The target is the UPF0102 protein GNP35_08915 from Psychrosphaera, possibly represented here by a single domain. The binding site lies mainly where a helix runs beside a pair of strands, and the binder is a nanobody. All structures and effects on binding described here are computed, not measured.

Target sequence: MCKEKSLSNQSKTNNQTAKQKVGSLKEQQAKDFLIDSGLYFVDQNFNCKLGEVDLIFTNYDKTTFIFVEVRYRKNSAFGGAAQSVTYQKQQKVKKAAIFYLQKRKLDPNIRFDVIAFENNQLNWIQSAFS

Starting nanobody: QVQLVESGGGLVQAGGSLRLSCAASGSISRIIYMGWYRQAPGKERELVAAIGSGGILNYADSVKGRFTISRDNAKNTVYLQMNSLKPEDTAVYYCNFLQKRGNTITVTLDEYWGKGTPVTVSS

Co-folded model of the target and the binder:
């Protein structure tokens, strides 16, 4: 069973650790990059029991919803952040995305993207999994 | 290389106003984000206000209606007008710029922080 996070849950997460704050800054950078790239922001940090989605965007006419996973790694020797989205993580993102749309009675085209940070470089992998 | 210079902080009585400025200089290319953060003693740095790409504004709930962010693109300067100041607004205020570089598939995002400008609001 998936339920959207309430405002009270957002209040409980306001006491972030230093590591969580670095992750939040990278998510904000990804959000601004995607807006600058012409995507339309819809929502962020959607959580339910089945999974979570970092960022949600659409194209201009809202015919496609783009669910974005933001990843950060300093060590590219192990294939970098772009290669590290596990099958299990992919399934959780997919389940959360389907729930998000069903609750809103939407049936758009769906795309799953990855924003991979390696040091100060950003790679936008469109349609990273399906 | 980009350098950020903040100004406009200081000591002010509760209910007063201050206007912060942050000017960027150096090797400026495409700035896609300009914002103000603050850090009070013993607390984590938090977003106060930001102007993102497309002019999208974000404000912390605690400052909505009291603070106004604006920018002057010609001067690469961001401003924070702080009205109806409260003692809980006491903090060091930092400006933050995000710059996009490159024309390749891999894009570099450079993040710059100012040194901070103290604001003290006395009761």
């Amino acid at each position: 069973m998936c339920k959207e996070k309430s405002l009270s849950n957002q209040s409980k997460t306001n006491n972030q650790t230093a590591k969580q704050k670095v992750g939040s800054l990278k998510e904000q950078q990804a959000k601004d990059f995607l807006i600058d790239s012409g995507l339309y922001f819809v929502d962020q940090n959607f959580n339910c029991k089945l999974g979570e989605v970092d960022l949600i965007f659409t194209n201009y006419d809202k015919t496609t919803f783009i669910f974005v996973e933001v990843r950060y790694r300093k060590n590219s020797a192990f294939g970098g952040a772009a290669q590290s989205v596990t099958y299990q993580k992919q399934q959780k993102v997919k389940k959360a995305a389907i729930f998000y749309l069903q609750k809103r009675k939407l049936d758009p085209n769906i795309r799953f993207d990855v924003i991979a940070f390696e040091n100060n470089q950003l790679n936008w992998i469109q349609s990273a999994f399906s | 290389q980009v350098q950020l210079v903040e100004s406009g902080g200081g000591l002010v009585q509760a209910g007063g106003s201050l206007r912060l400025s942050c000017a960027a200089s150096g090797s400026i290319s495409r700035i896609i984000y300009m914002g103000w953060y603050r850090q009070a003693p013993g607390k984590e740095r938090e977003l106060v206000a930001a102007i993102g790409s497309g002019g999208i504004l974000n404000y912390a709930d605690s400052v909505k209606g009291r603070f106004t962010i604006s920018r002057d693109n010609a001067k690469n300067t961001v401003y924070l007008q702080m009205n109806s100041l409260k003692p809980e607004d006491t903090a060091v205020y930092y400006c933050n710029f995000l710059q996009k570089r490159g024309n390749t598939i891999t894009v570099t995002l450079d993040e710059y922080w100012g040194k901070g400008t103290p604001v003290t609001v006395s009761s």

Numbering is sequential along each chain and follows no antibody scheme. The target helix presents Gln29, Asp32, Phe33, Ile35 and Asp36, while the strands and their connecting loop present Phe117 and Asn120 to Asn123. At the start, the nanobody's CDR1 and CDR2 meet the helix, and CDR3 spans helix and strands. Each design is compared with the reference, the best design up to that point.

The first design has phenylalanine in place of Val107, a CDR3 residue that rests on target Phe33 and shares a backbone hydrogen bond with Leu122. The mutation is predicted to strengthen binding and enters the reference. The ring keeps both interactions and also packs against Leu122, probably filling the hydrophobic space between helix and strand more completely.

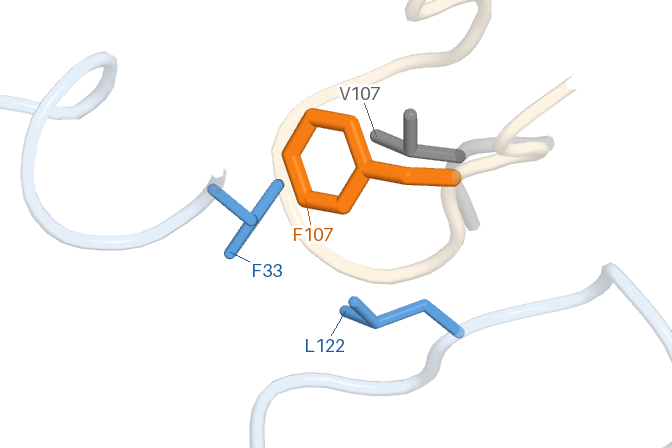
Phenylalanine in place of Val107 beside target Phe33 and Leu122, with the old side chain gray, the new one orange and target residues blue. Dashes in these pictures mark polar contacts in a single prediction; the text counts only contacts that most of the models share.

CDR3 Leu98 lies against target Gln29. Phenylalanine in place of Leu98 is predicted to weaken binding greatly, so leucine stays. The variant has no reliable bound pose, perhaps because a rigid, larger ring cannot fit this close to the helix.

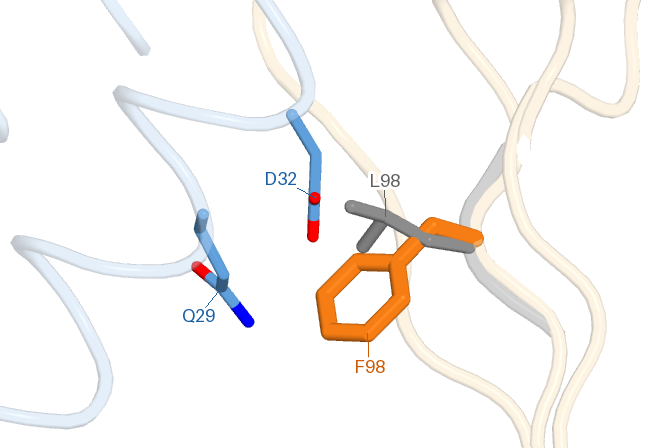
Phenylalanine in place of Leu98, overlaid on the reference pose, with target Gln29 and Asp32.

In CDR1, isoleucine in place of Tyr33 changes a residue that only grazes target Asp32. Predicted binding weakens sharply, and the mutation is dropped. The nanobody can no longer be placed with confidence, a loss that tyrosine's faint contact does not explain.

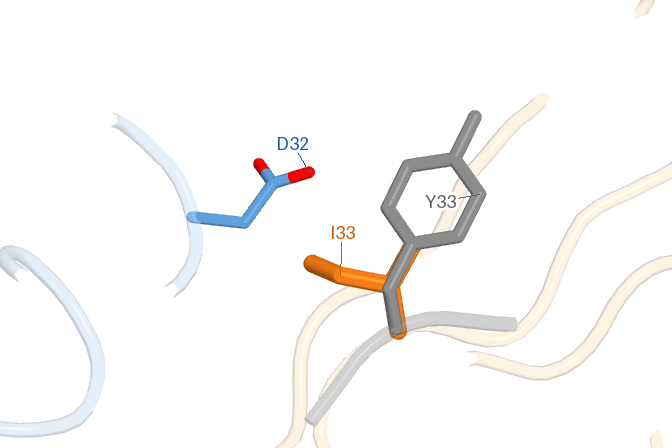
Isoleucine in place of Tyr33, overlaid on the reference pose, with target Asp32.

Glycine in place of Ser53 removes a CDR2 side chain that touches and hydrogen-bonds to target Asp36. Binding is predicted to stay about the same, and serine is retained. Glycine makes only glancing contact with target Asp32, Ile35 and Asp36, suggesting that the serine hydrogen bond brings little net benefit.

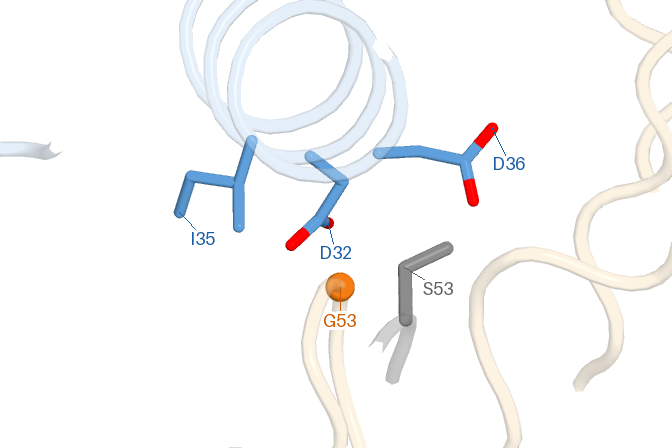
Glycine in place of Ser53, with target Asp32, Ile35 and Asp36.

CDR3 Leu109 nestles among target Gln29, Phe33, Phe117 and Leu122, and its backbone hydrogen-bonds to that of Asn120. Arginine in place of Leu109 is predicted to weaken binding severely and is discarded. No dependable pose emerges, plausibly because burying a charge in this largely hydrophobic pocket is costly.

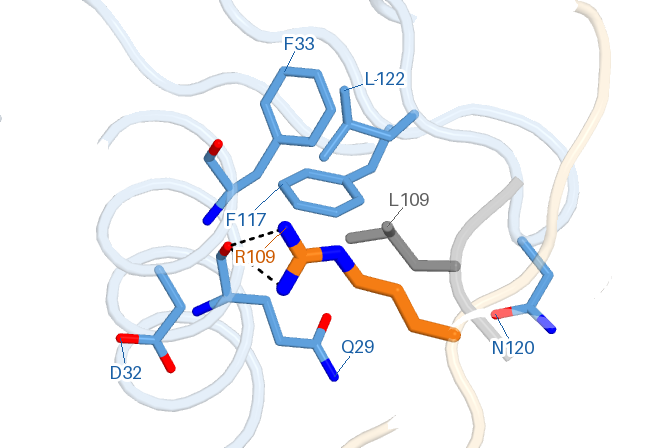
Arginine in place of Leu109, with target Gln29, Asp32, Phe33, Phe117, Asn120 and Leu122.

Aspartate in place of Gly54 adds a side chain at a CDR2 position with no consistent target contact. This design is predicted to strengthen binding and becomes the reference. Asp54 now leans on target Ile35. The added surface or a less flexible loop may be responsible, since isoleucine offers the charge no partner.

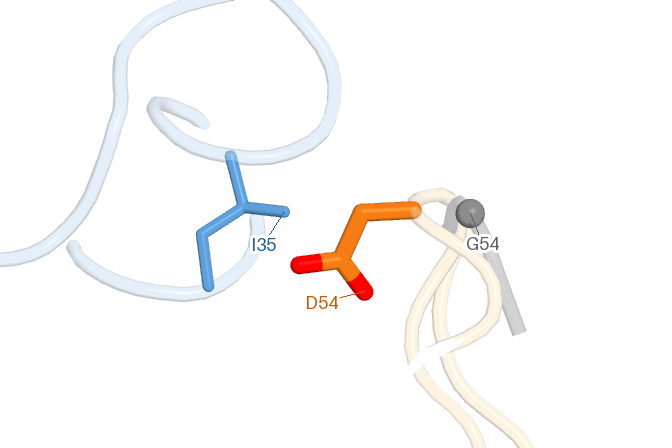
Aspartate in place of Gly54, with target Ile35.

CDR3 Ile105 brushes target Leu122, Asn123 and Trp124. With valine in place of Ile105, predicted binding is essentially unchanged, and the reference stands. Valine just reaches Asn123, so the lost methylene group appears to contribute little.

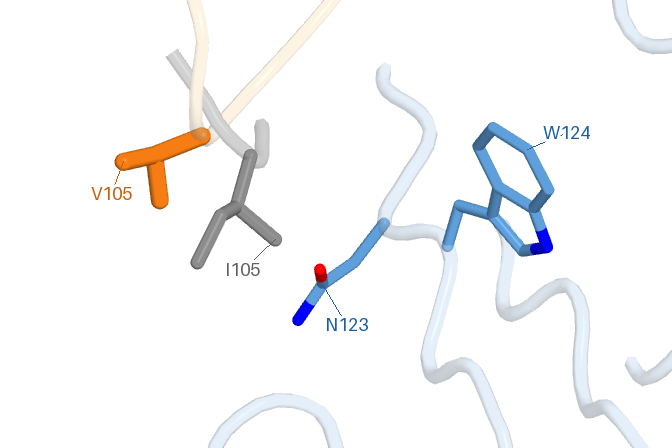
Valine in place of Ile105, with target Asn123 and Trp124.

Glutamine in place of Asp110 alters a CDR3 residue in marginal contact with target Asn120. The mutation is predicted to weaken binding greatly and is not kept. The bound pose becomes uncertain. So light a contact does not account for this, although aspartate may help to shape the loop.

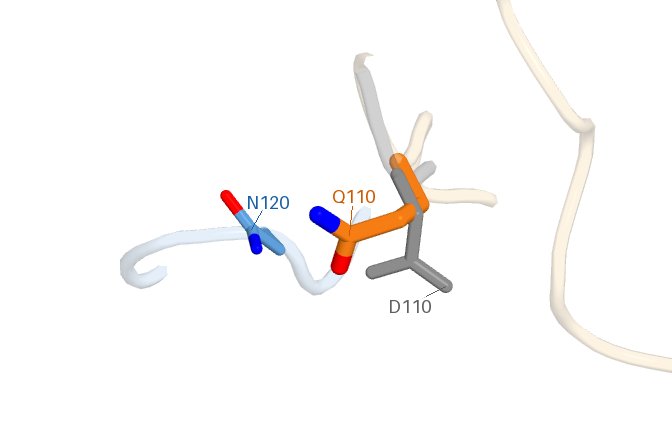
Glutamine in place of Asp110, overlaid on the reference pose, with target Asn120.

CDR3 Thr108 sits against target Asn120. Tyrosine in place of Thr108 is predicted to strengthen binding, and it joins Phe107 and Asp54 in the reference. Tyrosine covers target Gln121 as well as Asn120, likely because its flat ring offers a broad surface to these amide-bearing residues.

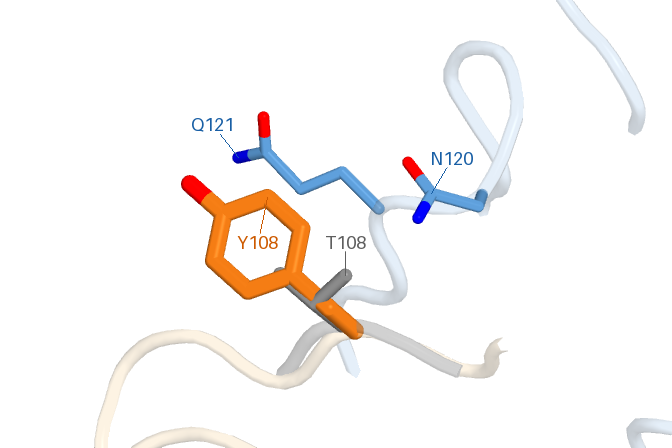
Tyrosine in place of Thr108, with target Asn120 and Gln121.

Valine in place of Ile105 is tested again in this reference, where the isoleucine skims only target Asn123. Predicted binding holds level, and isoleucine remains. Valine makes the same faint contact, consistent with a peripheral position.

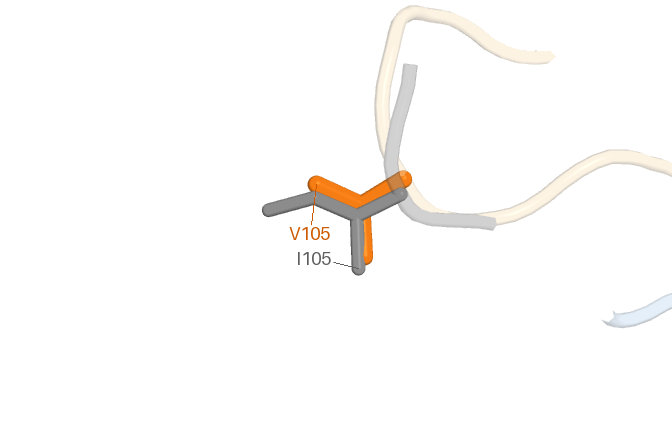
Valine in place of Ile105, with no target residue near enough to be drawn.

Isoleucine in place of Tyr108 exchanges the ring that lies over target Asn120 and Gln121. Binding is predicted to weaken greatly, so tyrosine stays. Isoleucine loses Gln121 and scarcely meets Asn120, which suggests that shape and reach matter here more than hydrophobicity alone.

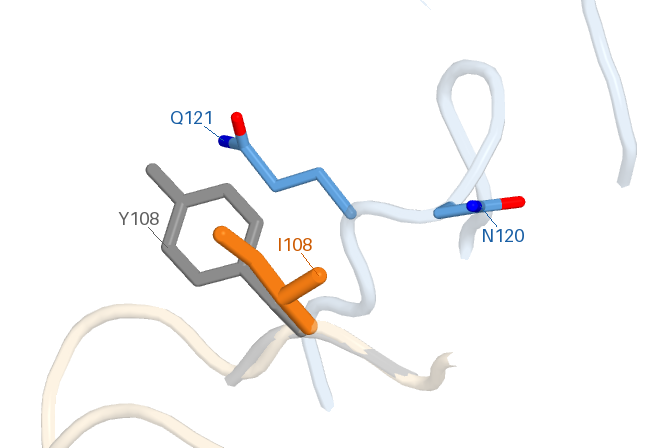
Isoleucine in place of Tyr108, with target Asn120 and Gln121.

In the current reference, nanobody Tyr33 packs against target Asp32. Glutamine in place of Tyr33 is predicted to weaken binding and is set aside. Glutamine still contacts Asp32, so the contacts leave the result unexplained. Together with the isoleucine design, it hints that the tyrosine ring supports the local structure.

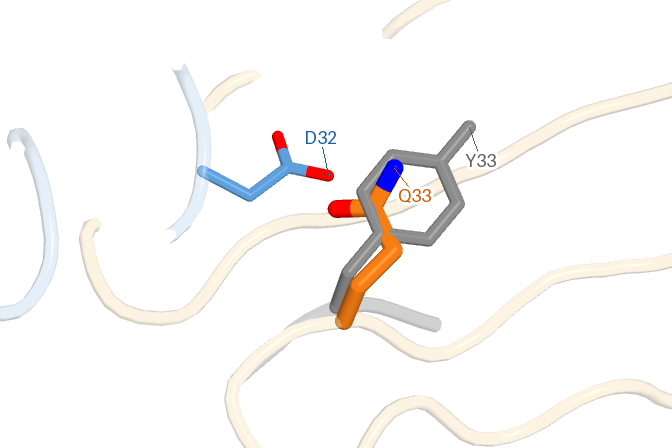
Glutamine in place of Tyr33, with target Asp32.

CDR1 Ile32 rests on target Asp32 and Asp36. Arginine in place of Ile32 is predicted to weaken binding sharply, leaving the reference unchanged. No trustworthy pose is found. Despite the nearby acids, the space may suit a compact side chain better than a long, charged one.

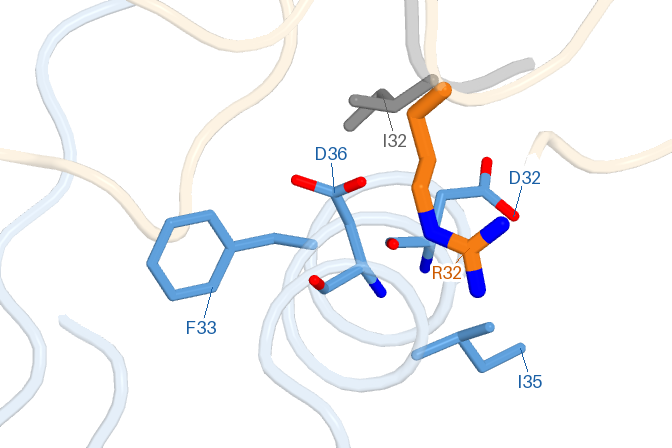
Arginine in place of Ile32, overlaid on the reference pose, with target Asp32, Phe33, Ile35 and Asp36.

Aspartate in place of Ser53 revisits the CDR2 hydrogen-bond partner of target Asp36. Predicted binding weakens severely, and serine is kept. The complex has no well-defined pose. Because glycine is tolerated, repulsion or crowding next to Asp36 is a likelier cause than loss of the hydrogen bond.

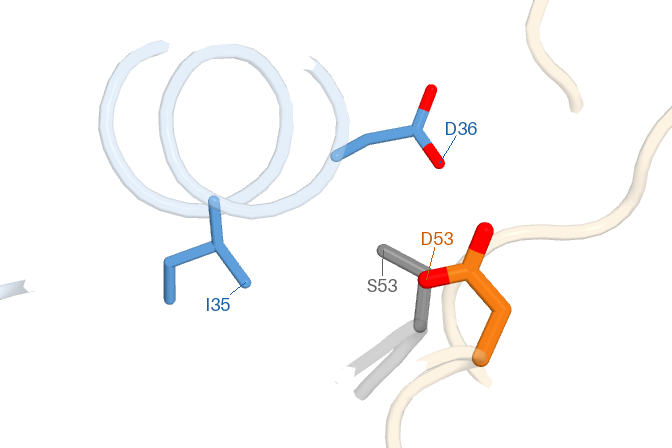
Aspartate in place of Ser53, overlaid on the reference pose, with target Ile35 and Asp36.

Another design puts glutamate in place of Tyr108, the residue spanning target Asn120 and Gln121. It is predicted to weaken binding greatly and is not carried forward. Its placement on the target is unresolved. A flexible, charged side chain presumably cannot reproduce the packing of the ring.

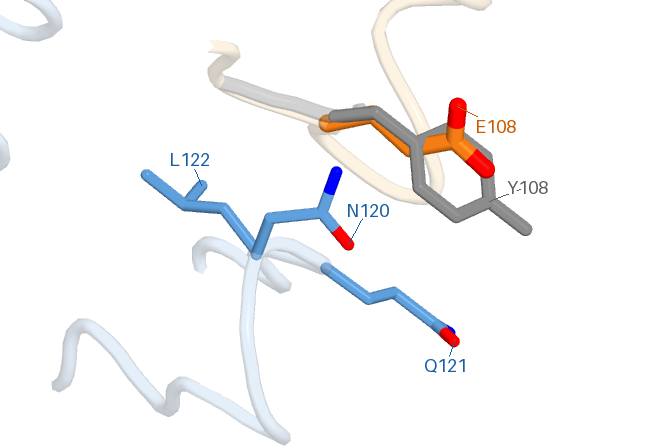
Glutamate in place of Tyr108, overlaid on the reference pose, with target Asn120, Gln121 and Leu122.

Nanobody Asp110 now hydrogen-bonds to target Asn120. Proline in place of Asp110 is predicted to weaken binding greatly and is rejected. Proline loses that bond and only grazes Asn120. Elsewhere, nanobody Ile32 gains contact with target Phe33, nanobody Glu111 hydrogen-bonds to target Gln29, and nanobody Leu98 leaves target Asp32. These shifts, along with the glutamine result, suggest that aspartate helps to hold CDR3 in position.

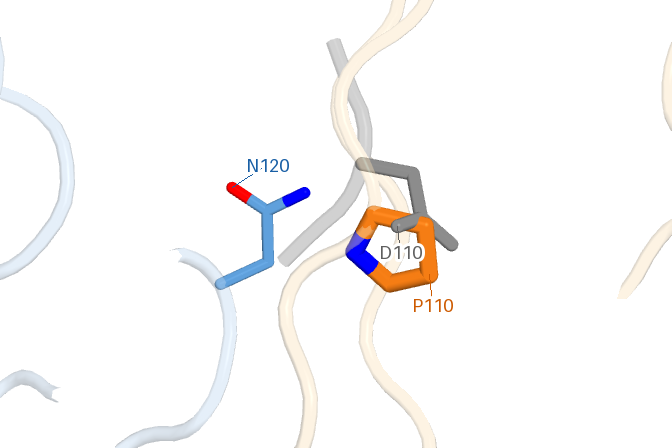
Proline in place of Asp110, with target Asn120.

The best design overall carries aspartate in place of Gly54, phenylalanine in place of Val107 and tyrosine in place of Thr108. Together these mutations are predicted to strengthen binding greatly over the start, and the interface is modelled with confidence.

Final nanobody: QVQLVESGGGLVQAGGSLRLSCAASGSISRIIYMGWYRQAPGKERELVAAIGSDGILNYADSVKGRFTISRDNAKNTVYLQMNSLKPEDTAVYYCNFLQKRGNTITFYLDEYWGKGTPVTVSS

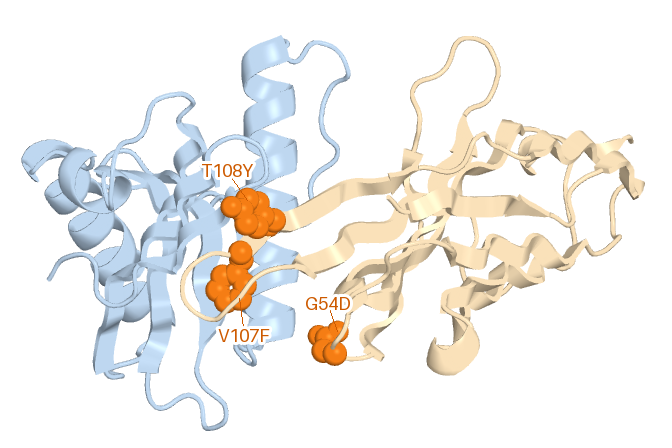
The final complex, with the target pale blue, the nanobody pale orange and the mutated side chains as orange spheres.

The predictions favor a binder whose CDR3 pairs backbone to backbone with target Asn120 and Leu122 while covering the hydrophobic patch of Phe33, Phe117 and Leu122. On the nanobody, this calls for phenylalanine at 107, leucine at 109, a tyrosine ring at 108 and aspartate at 110. Along the helix, the favored design surrounds target Asp36 with salt bridges from nanobody Arg30 and Lys100 and a small, uncharged residue at 53. Nanobody Ile32, Tyr33, Asp54 and Leu98 supply further packing, while position 105 accepts isoleucine or valine.

The predictions disfavor arginine at nanobody position 32 or 109, an acid at 53 or 108, a bulky ring at 98, loss of the tyrosine at 33 or 108, and glutamine or proline at 110. The computed gains come from extending side-chain packing while leaving the backbone pairing and the salt bridges to target Asp36 intact.